Nanobody changes against a Rhodanobacteraceae antibiotic biosynthesis monooxygenase

Target monooxygenase: MATALSVSPALSVFRIDRFTVPEKALGRFVAQLRQTQQALDLLPGCLQNLVLTQPAVEGAYGVMTVVEWADEDAFVEARAVMRRTYDEVSFDPMAFMTELGVTADMGTYHRLIGM

Starting nanobody: QVQLQESGGGLVQPGGSLRLSCAASGTTSLRYLVGWYRQAPGKERELVASILRSGYTKYAESVEGRFTISRDNVKNTLYLQMNSLKPEDTAMYYCRDFISNSWGQGTQVTVSS

In silico complex, binder last:
Amino acid sequence: MATALSVSPALSVFRIDRFTVPEKALGRFVAQLRQTQQALDLLPGCLQNLVLTQPAVEGAYGVMTVVEWADEDAFVEARAVMRRTYDEVSFDPMAFMTELGVTADMGTYHRLIGM
Amino acid sequence: QVQLQESGGGLVQPGGSLRLSCAASGTTSLRYLVGWYRQAPGKERELVASILRSGYTKYAESVEGRFTISRDNVKNTLYLQMNSLKPEDTAMYYCRDFISNSWGQGTQVTVSS
């Protein structure tokens, strides 16, 4: 089944987060991140899920997550599921990152058409 | 907290079948996303199958077509029907509730002639 020159009508939504993680916080941060990313991997519409790192520089690691969702509906539903999850177990990700000294740059992206 | 207990493991010949059960208890029922993992000696724990409350399932490629995950939300029980078992399926099997990050203690499955 070929859609060789046709682009899919659904546009992927990429959620890309960049974290700066102090070395002494890395273990706790990665443990929580693993739990979150494992759950996302199993939700409908999750097409790609990457966790990337940079070598430590001056006591801090770069960590990046790249999650591709099949469309906007999949992305919105995934956010709702994770919000409910965090509420149910009384987890506050912003407070957690603040406690660990982790900073984040979080964003939503789409493919650049014609690339 | 969700507390999980697996059962149904055992020794079985290649080609045989087993049905694993995982009972959940605590103040809430099984949550939105649950699944089965397995760990063979000397290997990392790997996902076998997962199921959402809606019934949406995912399977590891190595077990698709042979294993069936299901859940009974009234009984708070997760199941794994394992058919056409192979020696490669020998492992400790664990259930997991992804929402509470709760794990069971494991049940051993051994496939040997």

The site centers on the target's Leu42, at the end of a helix, the loop residues Leu43 and Pro44 after it, and a helical stretch carrying Val81 and Thr85. Nanobody residues, numbered sequentially rather than by an antibody scheme, meet it from all three CDRs. At the start, the binder's Leu33, Ser50, Lys58 and Phe98 surround Leu42, while its Leu52 and Tyr56 lie against Pro44.

All structures here are computed, so read every effect on binding as a prediction, not a measurement. Each variant alters the nanobody and is compared with the working design, the best so far.

1. With p.Leu52Trp in CDR2 and p.Asn101His in CDR3, the variant is far inferior by the score. Leu52 originally rests against target Pro44, and Asn101 hydrogen-bonds to target Gln35. The variant cannot be placed reliably on the target, and the effects of the two changes cannot be separated.

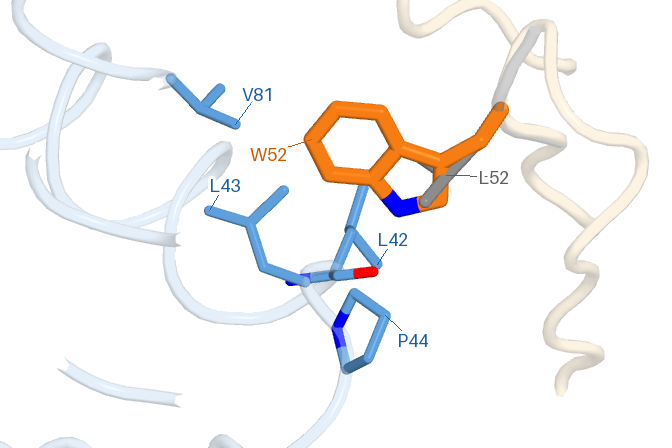
p.Leu52Trp overlaid on the earlier pose near Leu42, Leu43, Pro44 and Val81, with the old side chain gray, the new orange and target residues blue. Only one of the repeated predictions is pictured each time, with dashes for its possible hydrogen bonds; the discussion ignores those that don't recur across predictions.

2. p.Ser50Ile in CDR2 proves much inferior by the score. The small serine sits against target Leu42; with isoleucine, no dependable binding arrangement emerges. Although isoleucine suits a leucine neighbor chemically, there may be no room for its branched side chain.

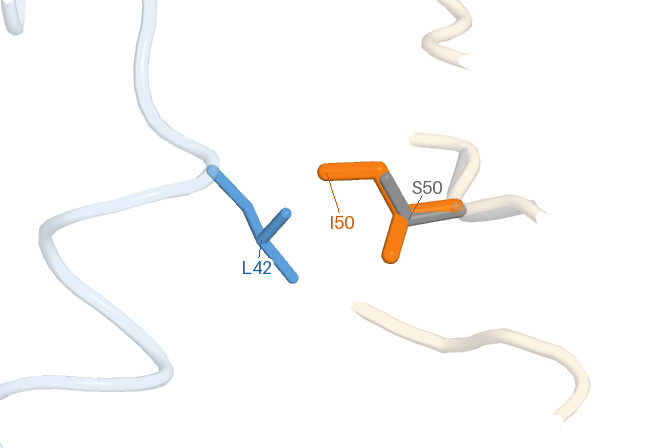
p.Ser50Ile overlaid on the earlier pose beside target Leu42.

3. p.Leu52Phe, made alone in CDR2, is inferior by a wide margin. Leucine's contact with target Pro44 gives way to an uncertain placement of the whole nanobody. Phenylalanine is also hydrophobic, so the ring's size or shape is the likelier problem.

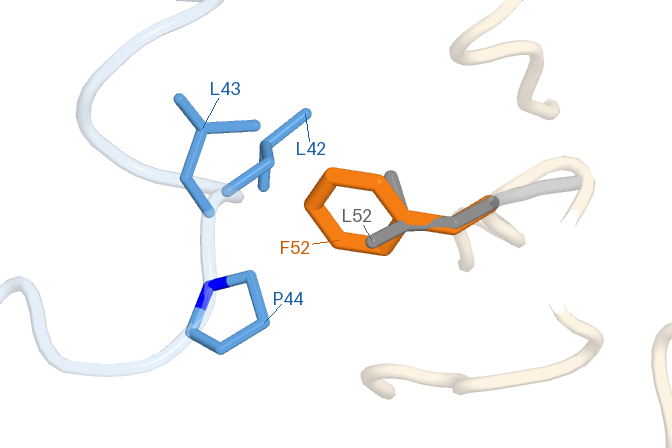
p.Leu52Phe overlaid on the earlier pose near target Leu42, Leu43 and Pro44.

4. The CDR1 change p.Arg31Ile gives a greatly inferior score. Arg31 only grazes target Glu88 and Val89, yet the isoleucine variant has no reliable placement. Positive charge near Glu88 may help, but such light contacts do not explain so large a loss.

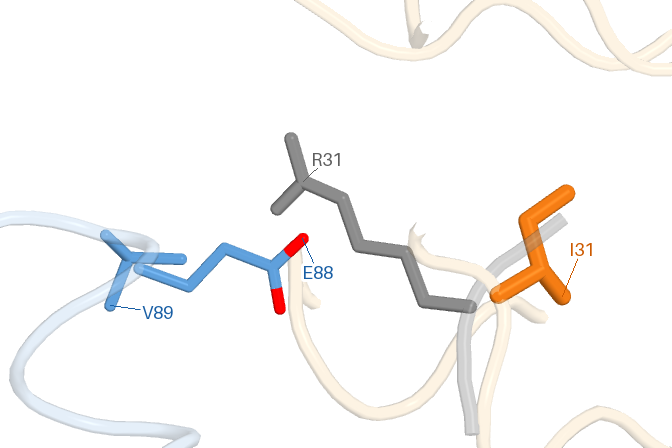
p.Arg31Ile overlaid on the earlier pose near target Glu88 and Val89.

5. p.Tyr32Glu in CDR1 is superior by the score and enters the working design. Like tyrosine, glutamate lies against target Val81, but it adds a salt bridge to target Arg84. That pairing apparently outweighs the repulsion expected from the target's nearby Glu88.

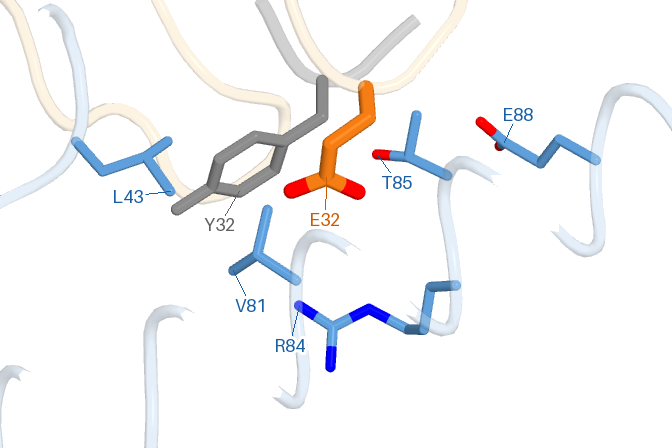
p.Tyr32Glu with target Val81, Arg84, Thr85 and Glu88.

6. After p.Tyr56Lys in CDR2, the score is far inferior. The tyrosine lies against target Pro44, whereas lysine only brushes Pro44 and Glu77. New contacts elsewhere, including a hydrogen bond from binder Ser50 to the target's Leu42 backbone, do not compensate. A flexible, charged chain probably covers proline less well than an aromatic ring.

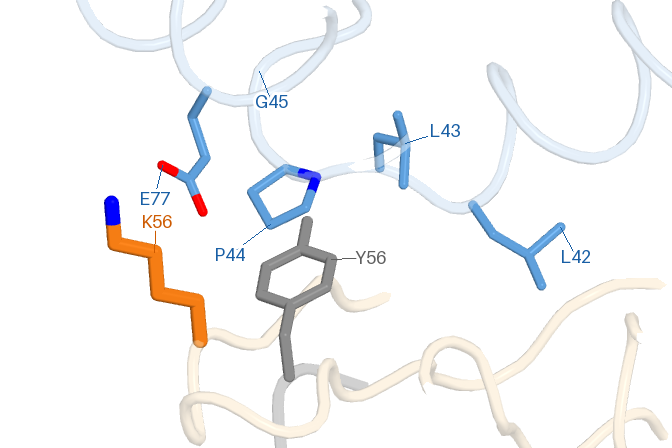
p.Tyr56Lys near target Leu43, Pro44 and Glu77.

7. p.Leu33Trp in CDR1 yields a superior score, and the working design now carries it alongside Glu32. Leucine contacts target Ala39 and Leu42; tryptophan spans Leu42, Leu43 and Val81, plausibly filling the hydrophobic space between them. The nanobody also shifts: its Leu52 and Ser54 engage target Glu77, its Arg31 replaces Arg53 as the salt-bridge partner of target Glu88, and its Glu32 leaves Val81. The gain may reflect this whole rearrangement.

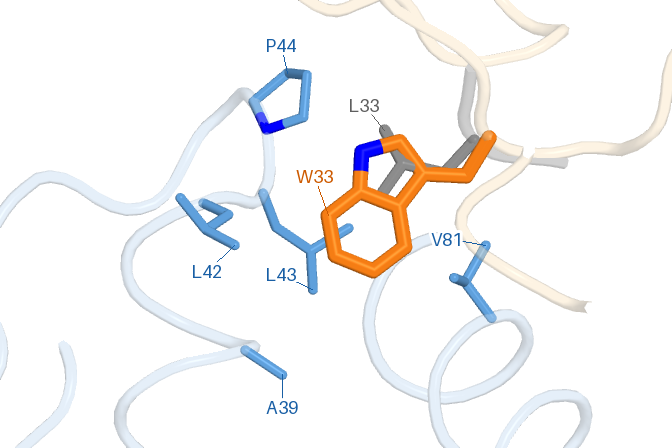
p.Leu33Trp with target Leu42, Leu43 and Val81, the old binder overlaid on the new pose.

8. Combining p.Ile51Tyr and p.Lys58Asn in CDR2 makes the variant much inferior by the score. Ile51 is marginal to target Pro44, but Lys58 hydrogen-bonds to the target's Asp41 backbone and lies along Leu42 and Pro44. The variant's placement is uncertain. Asparagine may be too short to do lysine's job, though the tyrosine could also be responsible.

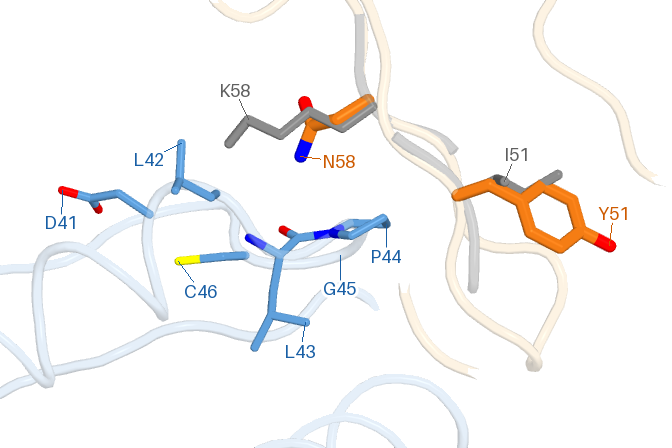
p.Lys58Asn and p.Ile51Tyr overlaid on the earlier pose near target Asp41, Leu42 and Pro44.

9. For p.Leu52Ala in CDR2, the score is again far inferior. Leucine by now contacts both Pro44 and Glu77 of the target, and alanine leaves no trustworthy binding arrangement. With both larger and smaller residues faring poorly, the position seems to need a close fit.

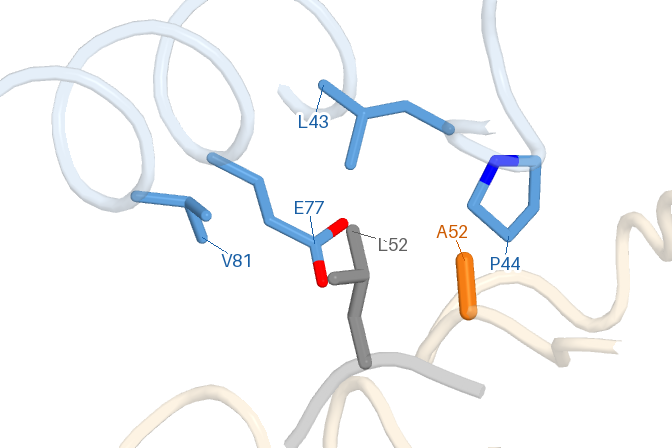
p.Leu52Ala near target Leu43, Pro44, Glu77 and Val81.

10. p.Trp33Phe in CDR1 with p.Ser54Gly in CDR2 is inferior by the score. Phenylalanine retains tryptophan's contacts with target Leu42, Leu43 and Val81 and adds Pro44. Glycine keeps the backbone hydrogen bond to target Glu77 but loses serine's other one. Either that lost bond or the smaller ring could account for the decline.

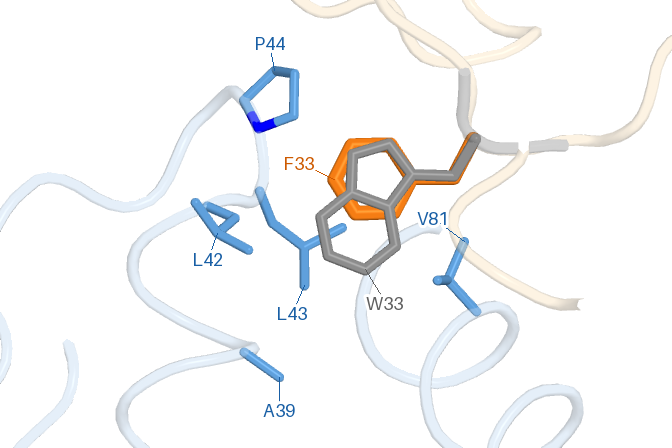
p.Trp33Phe with target Leu42, Leu43, Pro44 and Val81.

11. Together, p.Ile51Val in CDR2 and p.Phe98Leu in CDR3 are markedly inferior by the score. Position 51 goes from a faint contact with target Pro44 to no lasting one. Phe98 presses against target Leu42, whereas leucine only skims Leu42 and Thr85. Poorer coverage of Leu42 is a plausible cause, but neither change is tested alone.

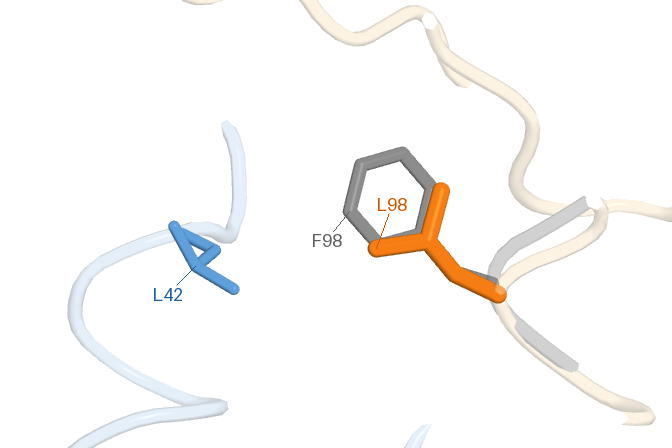
p.Phe98Leu beside target Leu42.

12. p.Leu52Arg in CDR2 leaves the variant far inferior to the working design. Leucine sits between target Pro44 and Glu77; arginine could in principle pair with the glutamate, but no reliable complex results. This too suggests that the position needs leucine's compact nonpolar shape.

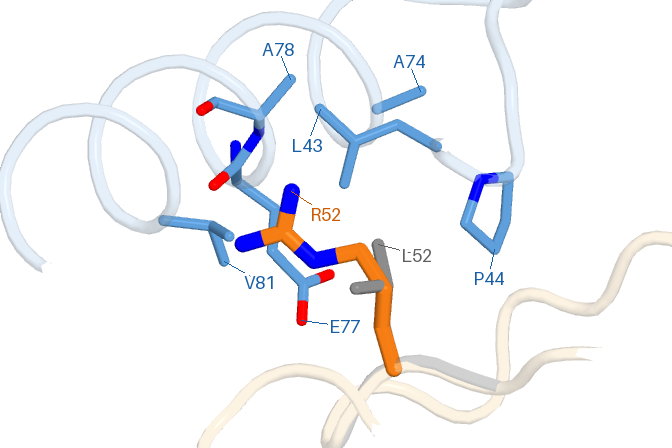
p.Leu52Arg overlaid on the earlier pose near target Pro44, Glu77 and Val81.

13. The CDR1 pair p.Arg31Glu and p.Glu32Tyr produces a much inferior score. Arg31 forms a salt bridge with target Glu88, despite lying near target Arg84, while Glu31 makes no steady contact. Tyr32 still rests against Arg84 but cannot form glutamate's salt bridge. Losing both charge pairs probably matters, in unknown shares.

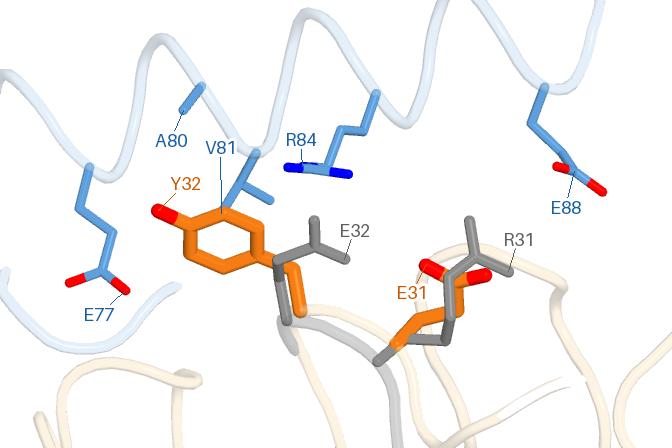
p.Glu32Tyr and p.Arg31Glu near target Val81, Arg84 and Glu88.

14. With p.Leu30Phe and p.Val34Ser in CDR1, the variant is superior by the score, and both join the working design. Neither position steadily contacts the target before or after. Elsewhere, binder Arg53 gains a backbone hydrogen bond to target Glu77, binder Ile99 gains contacts with Val81 and Thr85, and the bridge from binder Arg31 to Glu88 disappears. The effect looks indirect, perhaps through loop shape, and cannot be assigned to either change.

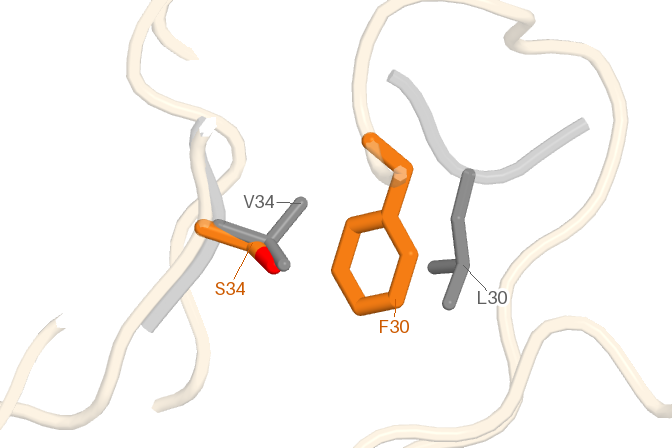
p.Leu30Phe and p.Val34Ser, with no target residue close enough to draw.

15. p.Arg53Asn in CDR2 is about level by the score, so the working design keeps arginine. Both residues hydrogen-bond through the backbone to target Glu77, which may explain why the side chain matters little. Binder Leu52 and Tyr56 gain contacts with target Val81 and Asp71 respectively, while binder Ile99 loses Val81.

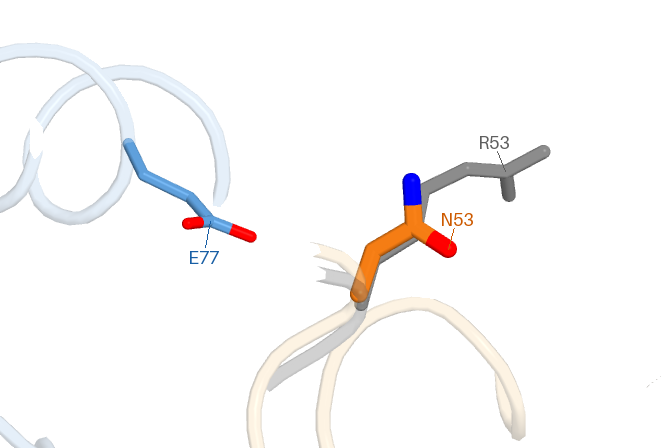
p.Arg53Asn beside target Glu77.

16. The CDR2 pair p.Ser54Ala and p.Thr57Gly is far inferior by the score. Ser54 hydrogen-bonds to target Glu77, whereas alanine hardly reaches it; position 57 grazes target Pro44 either way. Binder Arg53 also loses its bond to Glu77, and binder Tyr56 switches from target Asp71 to Asp73. The lost serine hydroxyl or added glycine flexibility may unsettle the loop.

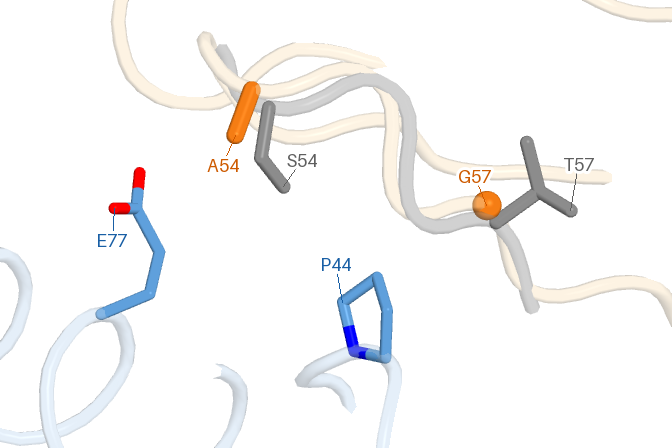
p.Ser54Ala and p.Thr57Gly near target Pro44 and Glu77.

The best design overall is variant 14, carrying p.Leu30Phe, p.Tyr32Glu, p.Leu33Trp and p.Val34Ser. It is far superior to the start by the score, and its interface is predicted with confidence.

Final nanobody: QVQLQESGGGLVQPGGSLRLSCAASGTTSFREWSGWYRQAPGKERELVASILRSGYTKYAESVEGRFTISRDNVKNTLYLQMNSLKPEDTAMYYCRDFISNSWGQGTQVTVSS

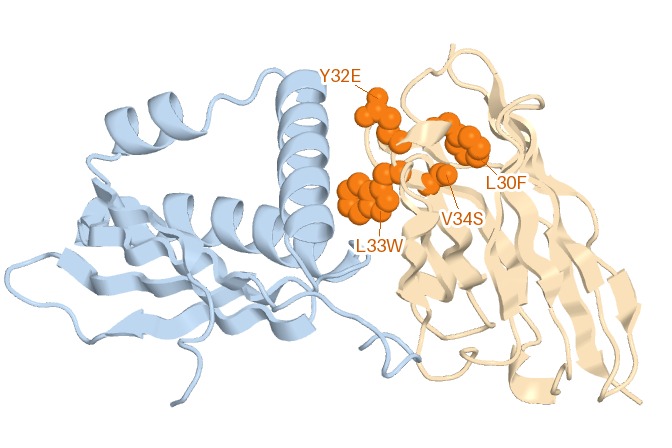
The final complex, with the target pale blue, the binder pale orange and side chains that differ from the start as orange spheres.

The predictions favor thorough nonpolar coverage of the target's Leu42, Leu43, Pro44 and Val81. On the binder, that means a large aromatic Trp33 reaching from Leu42 to Val81, Phe98 and framework Leu47 against Leu42, a snug Leu52 at Pro44, and Ile99 along Val81, Arg84 and Thr85.

Around this core, they favor matched polar partners: acidic Glu32 for target Arg84, small Ser50 for the Leu42 backbone, long Lys58 for the Asp41 backbone, and Tyr56 for Asp71 and Ala74. Target Glu77 takes hydrogen bonds from Ser54 and the backbone of position 53, where arginine and asparagine serve about equally. Phe30 and Ser34 help as a pair without steady target contact.

The predictions disfavor aromatic, tiny or positively charged replacements for Leu52, isoleucine at 31 or 50, and lysine at 56. Shrinking Ser54, Lys58 or Phe98 also looks risky, although that evidence comes only from paired changes.